Designing a minibinder against a bacterial response regulatory domain

How can a small protein grip a surface that is part oily and part charged? This site, on a bacterial response regulatory domain-containing protein, sets aromatic and aliphatic side chains beside positively charged ones, so a binder must shield the former from water while accommodating the latter. All structures and binding outcomes here come from computation rather than experiment.

The target sequence: MVKRRILIIEDDDLLRQIYHKKLALEGFKLNHSSSGIGGLQLAKYFRPDLIILDIMLPGGVNGFDVLEALKKDPKTSATPVIVLTNLDSEKKTAMEIGAAEYIVKSEVSIDKVVKTIKRHVDEKSK

The starting binder, 93 residues long: SDEEIIREAAEIADKILEAVNEAREVLEELGVDDKKAEKELDDGEKTYNDLKSFAKKAKSDPKVMQILIIINGAVKDQLEDLEDLLKELKARQ

The predicted pose of the binder on its target:
């Protein structure tokens, strides 16, 4: 049985650990990056079935640039990207670039986020 | 150590290419059109090329060294997947 793969691009170490633990219990194989650049490398080589991306990343790498790069690269463009972020005003922009979902962290429970992830992974397999 | 990671990347690259080449031969002998397997083999060959380039550059480029550190586990997983694919294809002969 081939485990479905999830990549988490999030700079908050505690949240990364919480989602990693929750999703591992659901039977997913996980990898993560605290940076956009590391995330783009792992998207190519970890070959995730779904990517969770926080667009509020530190440093000079814009989270929308990460999303755009993922959607322009043929190796990663078919992979659904769920934007999971505290930023509540950029849903339209993210969806226009090609995000599969836009979730504001403060508005949803962790369990609901996990349910949304499972739905998108299952839809890709159909 | 950096030297160990570079050596390991080169070793993984060589094993990936060996698995890809052998799997292509078996797939051709089976005579089936398996686009999923062919894509996995093509991806493996690209990873081989990337790892060879990274291993050559990592001593003199800290950014490339960082890339090798970041992807090491993922490319090991890819090698395992390719070896599993090869085993599966051989079982169908």
């Amino acid at each position: 049985m081939v485990k479905r793969r999830i990549l988490i691009i999030e700079d908050d170490d505690l949240l990364r650990q919480i989602y990693h633990k929750k999703l591992a219990l659901e039977g997913f194989k996980l990898n993560h990056s605290s940076s956009g650049i590391g995330g783009l490398q792992l998207a190519k080589y970890f070959r995730p079935d779904l990517i969770i991306l926080d667009i509020m990343l530190p440093g000079g790498v814009n989270g929308f640039d990460v999303l755009e790069a993922l959607k322009k690269d043929p190796k990663t463009s078919a992979t659904p990207v769920i934007v999971l972020t505290n930023l509540d005003s950029e849903k339209k922009t993210a969806m226009e670039i090609g995000a599969a979902e836009y979730i504001v962290k403060s508005e949803v429970s962790i369990d609901k986020v996990v349910k949304t992830i499972k739905r998108h992974v299952d839809e890709k397999s159909k | 150590s950096d030297e160990e990671i570079i050596r390991e990347a080169a070793e993984i690259a060589d094993k990936i290419l060996e698995a890809v080449n052998e799997a292509r031969e078996v797939l051709e002998e089976l005579g089936v059109d398996d686009k999923k397997a062919e894509k996995e083999l093509d991806d493996g060959e690209k990873t081989y090329n990337d790892l060879k380039s990274f291993a050559k550059k990592a001593k003199s480029d800290p950014k490339v060294m960082q890339i090798l550190i970041i992807i090491n586990g993922a490319v090991k997983d890819q090698l395992e997947d390719l070896e599993d694919l090869l085993k599966e294809l051989k079982a169908r002969q």

The target presents Gly38, Gln41, Leu42, Tyr45 and Phe46 on a helical surface, Arg5 and Lys29 on strands, and Arg47 and Lys75 on loops. The binder faces it with helices 2 and 3. Each variant is compared with the parent, meaning the best design so far.

Problem. What does D50I, in the binder's helix 2, do to binding?

Solution. It is expected to hurt badly. The binder's Asp50 packs against the target's Tyr45 and hydrogen-bonds to it, whereas the variant has no reliably modelled binding position. Isoleucine's side chain cannot form that bond, which probably matters for anchoring the tyrosine.

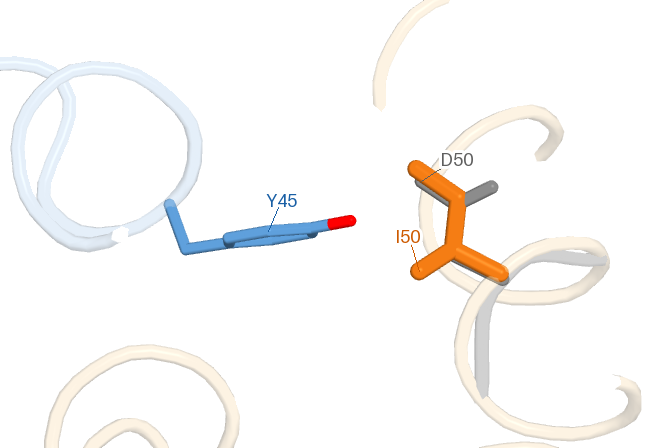
D50I laid onto the parent's pose near Tyr45, with the old side chain gray, the new one orange and target residues blue. Each close-up shows one of several predicted models, with close polar atoms joined by dashes; a bond that most other predictions lack is treated as absent in the text.

Problem. How does Q78H, in helix 3, compare with the parent?

Solution. This substitution is expected to help, and the variant becomes the parent. Like glutamine, His78 rests against the target's Arg47, and the binder's Phe54 now packs on the target's Tyr45. A flat ring may suit arginine's flat guanidinium group, though the gain could also come through Phe54.

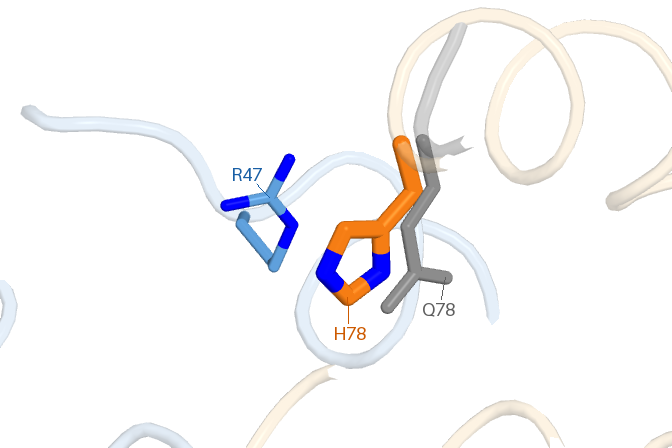
Q78H beside the target's Arg47.

Problem. What follows from A74L, also in helix 3?

Solution. The change is expected to hurt severely. The binder's Ala74 fits against the target's Tyr45 and Phe46, and with leucine no dependable complex is predicted. There is probably too little room beside these rings for a branched side chain.

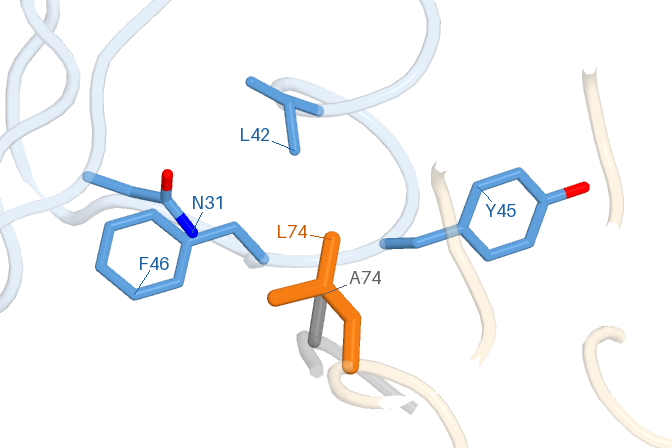
A74L with the target's Asn31, Leu42, Tyr45 and Phe46.

Problem. What happens when H78E puts an acid in helix 3?

Solution. It is expected to hurt. Glu78 replaces histidine's packing with a salt bridge to the target's Arg47, and the binder's Asp43 also packs and pairs with that arginine. However, the binder's Asp81 loses its own bridge to it. The acids may be competing for one partner, so His78 stays.

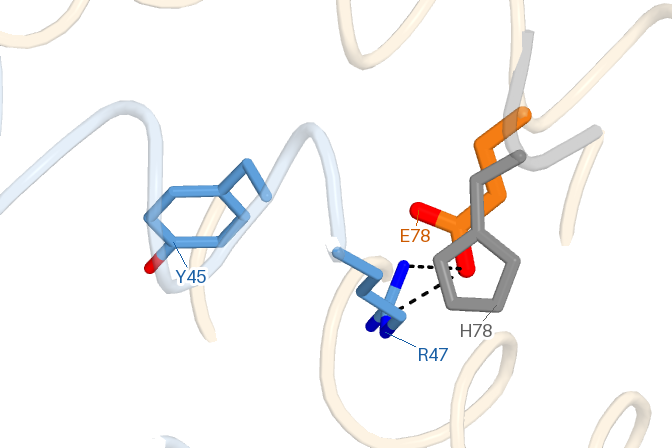
H78E with the target's Tyr45 and Arg47.

Problem. How does I70M, in helix 3, fare?

Solution. Methionine here is expected to hurt. In the parent, Ile70 packs on the target's Gly38 and Leu42, while Met70 keeps only Gly38. Both side chains are hydrophobic, but the branched one seems to fill this patch better.

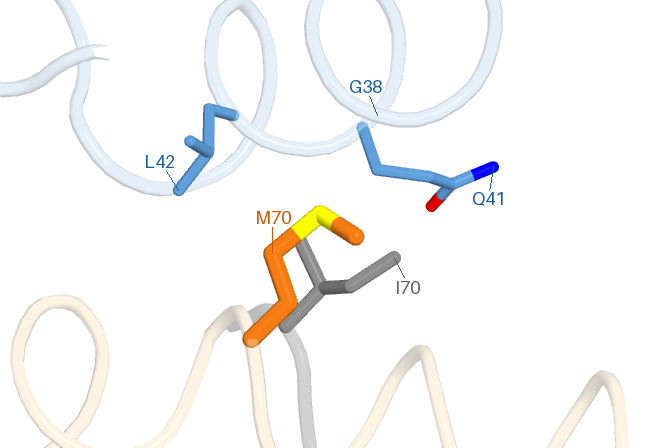
I70M with the target's Gly38, Gln41 and Leu42.

Problem. What is the effect of V75A, in helix 3?

Solution. It is expected to hurt a great deal. The binder's Val75 lies against the target's Tyr45, and the alanine variant finds no convincing placement. Removing two methyl groups likely leaves a gap beside the ring.

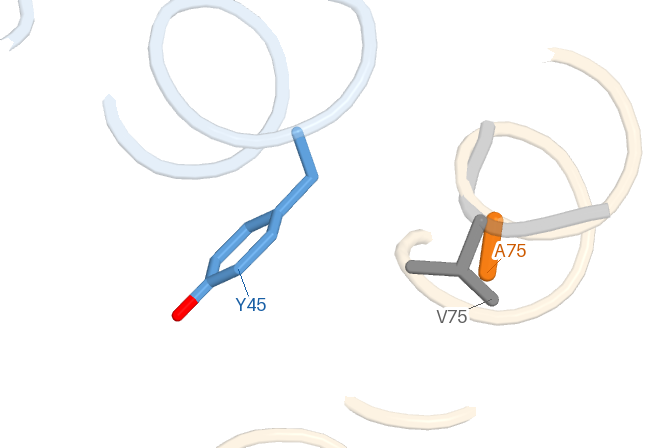
V75A beside the target's Tyr45.

Problem. What does F54L do in helix 2?

Solution. This one is expected to hurt. The binder's Phe54 packs on the target's Tyr45, which Leu54 only grazes. Leucine remains oily but appears to lack the reach and broad face of the ring.

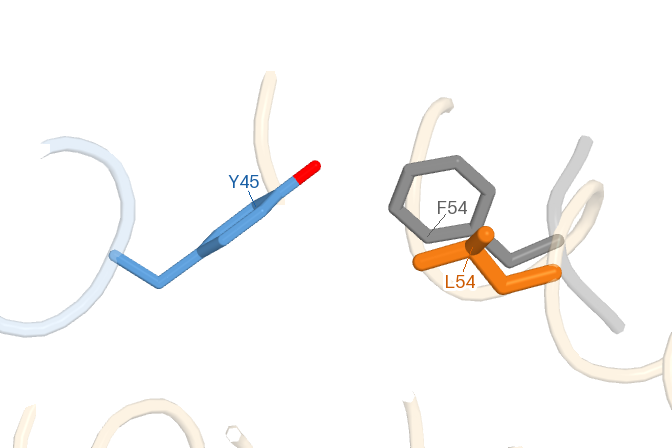
F54L beside the target's Tyr45.

Problem. And F54V, at the same position?

Solution. Valine is expected to hurt considerably more. It too scarcely reaches the target's Tyr45, and the binder's Asp50 now loses its hydrogen bond to that residue. A new salt bridge from the binder's Asp81 to the target's Lys29 does not compensate. Phe54 may therefore help hold the tyrosine where Asp50 can meet it.

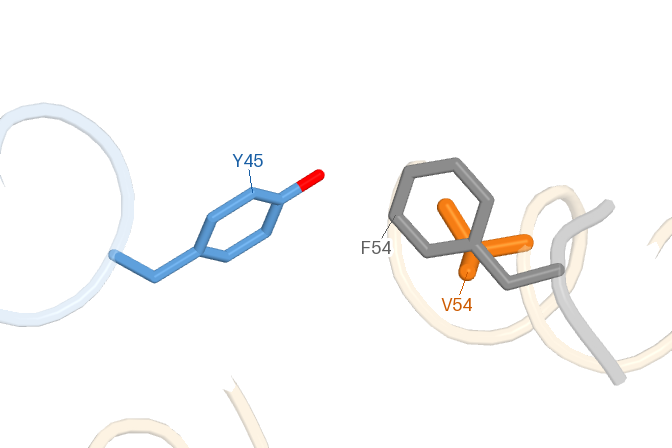
F54V beside the target's Tyr45.

Problem. What comes of reversing a charge in helix 2 with K39E?

Solution. It is expected to make little difference, and the parent is kept. Neither lysine nor glutamate at this position makes lasting contact with the target.

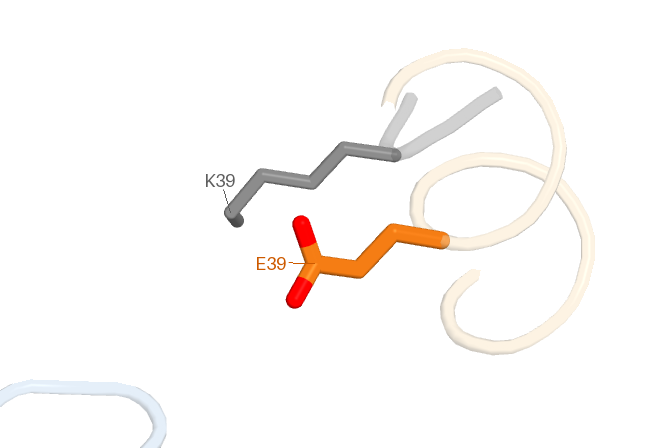
K39E, with no target residue near enough to draw.

Problem. How does N21E, in helix 1, affect binding?

Solution. No real change is expected, so Asn21 remains. Neither side chain engages the target steadily, and extra negative charge without a partner seems to offer nothing.

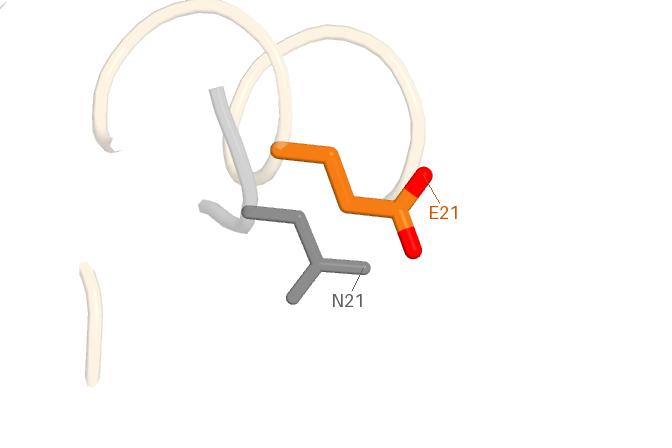
N21E, with no target residue close enough to show.

Problem. What about the charge reversal K46D, in helix 2?

Solution. It is expected to help, and this variant is the new parent. The binder's Lys46 has no steady target contact, but Asp46 forms a salt bridge with the target's Lys75, as does the binder's Asp43. Removing a positive charge that could repel Lys75 plausibly lets both acids engage it.

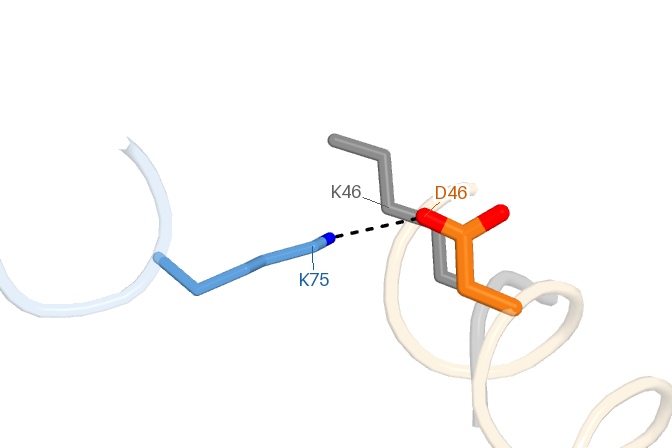
K46D beside the target's Lys75.

Problem. How does F54L fare now that the parent carries Asp46?

Solution. Again it is expected to hurt. The close packing of Phe54 on the target's Tyr45 dwindles to a glancing touch, suggesting that the added salt bridges do not make the ring dispensable.

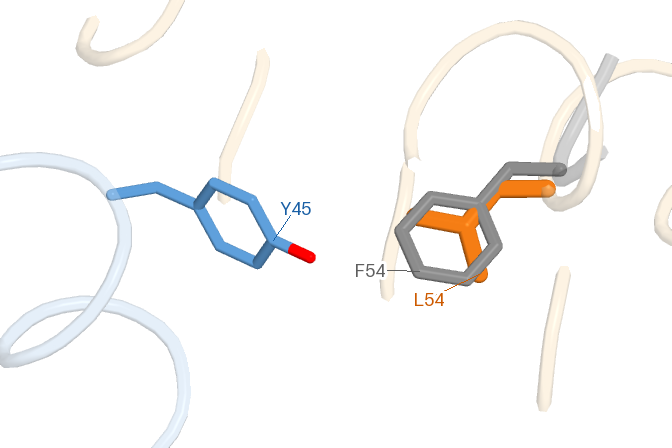
F54L in the Asp46 parent, beside the target's Tyr45.

Problem. What does E80Y, in helix 3, do?

Solution. Binding is expected to stay about the same, and the substitution is not kept. Neither Glu80 nor Tyr80 settles against the target, so the ring apparently has nothing to cover.

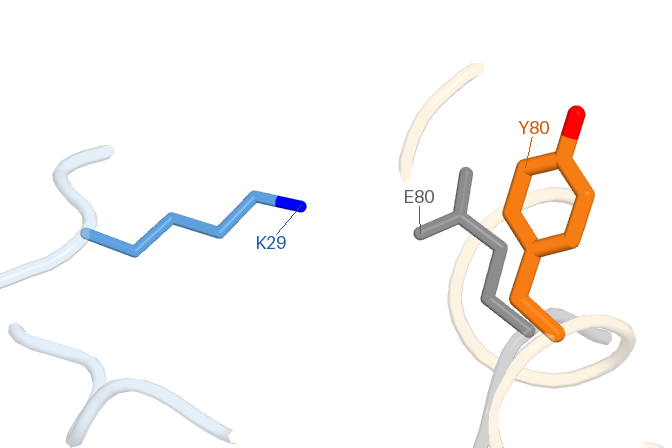
E80Y with the target's Lys29.

Problem. What follows from I71A, in helix 3?

Solution. It is expected to hurt greatly. The binder's Ile71 spans the target's Gln41 and Tyr45, while Ala71 touches only Tyr45. The larger side chain probably seals the space between them from water.

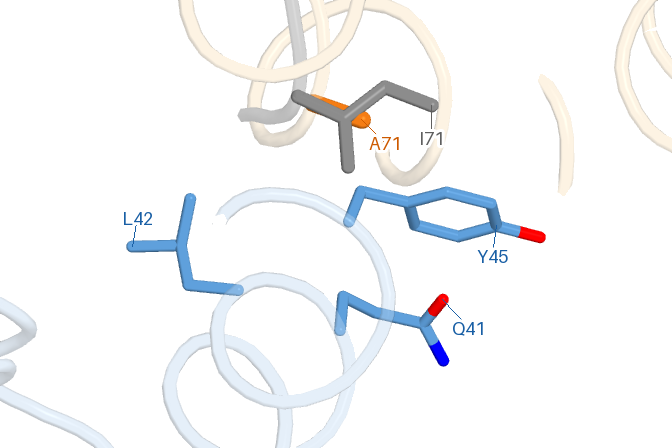
I71A with the target's Gln41, Leu42 and Tyr45.

Problem. How does A74G compare with the parent?

Solution. Glycine is expected to hurt sharply. Alanine's packing on the target's Tyr45 and Phe46 gives way to faint contact with those rings and Asn31, although the binder's Thr47 gains packing on Tyr45. Glycine also tends to destabilize helices. Together with A74L, this suggests a space sized for a methyl group.

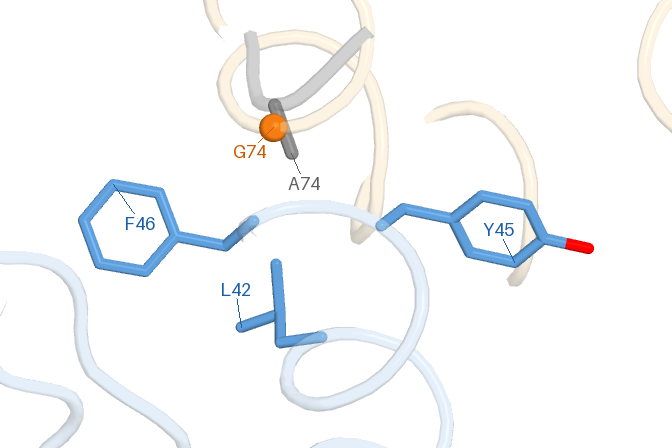
A74G with the target's Leu42, Tyr45 and Phe46.

Problem. What happens with D77L, in helix 3?

Solution. The substitution is expected to help, and it is carried forward. The binder's Asp77 forms a salt bridge with the target's Lys29, whereas Leu77 packs on the target's Arg5, Lys29 and Phe46. Arginine and lysine have hydrocarbon stems, and covering these along with the ring is probably worth more than an exposed charge pair.

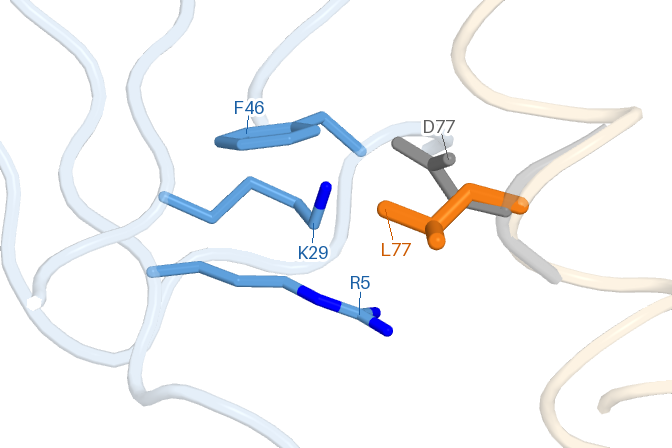
D77L with the target's Arg5, Lys29 and Phe46.

Problem. What is the effect of T47M, in helix 2?

Solution. It is expected to hurt heavily. Thr47 only brushes the target's Tyr45 in this parent, and Met47 does pack on it. Yet the binder's Val75 loses its packing on Tyr45, its Asp46 on Lys75, and its Leu77 on Arg5. The longer side chain may wedge the surfaces apart.

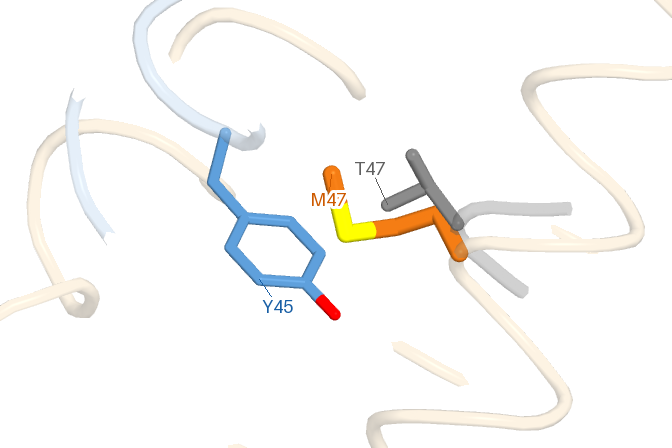
T47M beside the target's Tyr45.

The best design combines Q78H, K46D and D77L. It is predicted to bind far better than the start, with a confidently modelled interface.

Its sequence: SDEEIIREAAEIADKILEAVNEAREVLEELGVDDKKAEKELDDGEDTYNDLKSFAKKAKSDPKVMQILIIINGAVKLHLEDLEDLLKELKARQ

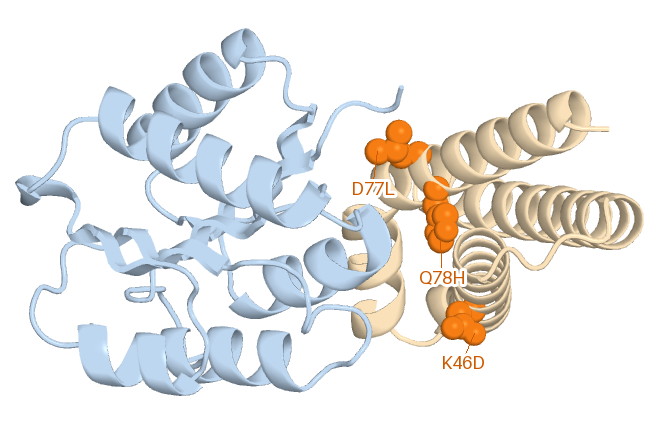
The final complex, with the target pale blue, the binder pale orange and the side chains that differ from the start as orange spheres.

For this target, the predictions favor a close-fitting enclosure around its Tyr45. The binder supplies a hydrogen-bonding Asp50, an aromatic Phe54, branched hydrophobic Ile71 and Val75, and a small Ala74 that also meets the target's Phe46. The binder's Ile70 covers the target's Leu42, and its Ile67, never varied, joins Ile71 against Gln41.

Around that center, the predictions favor binder acids at 43 and 46 for the target's Lys75, histidine at 78 against Arg47, and leucine at 77 across Arg5, Lys29 and Phe46, with the binder's Asp81 pairing with Arg5 and Arg47. They argue against losing the hydrogen bond at binder position 50, shrinking 54, 71 or 75, resizing 74, placing methionine at 47 or 70, or adding an acid at 78. The substitutions at 21, 39 and 80, which make no steady target contact, are expected to matter little.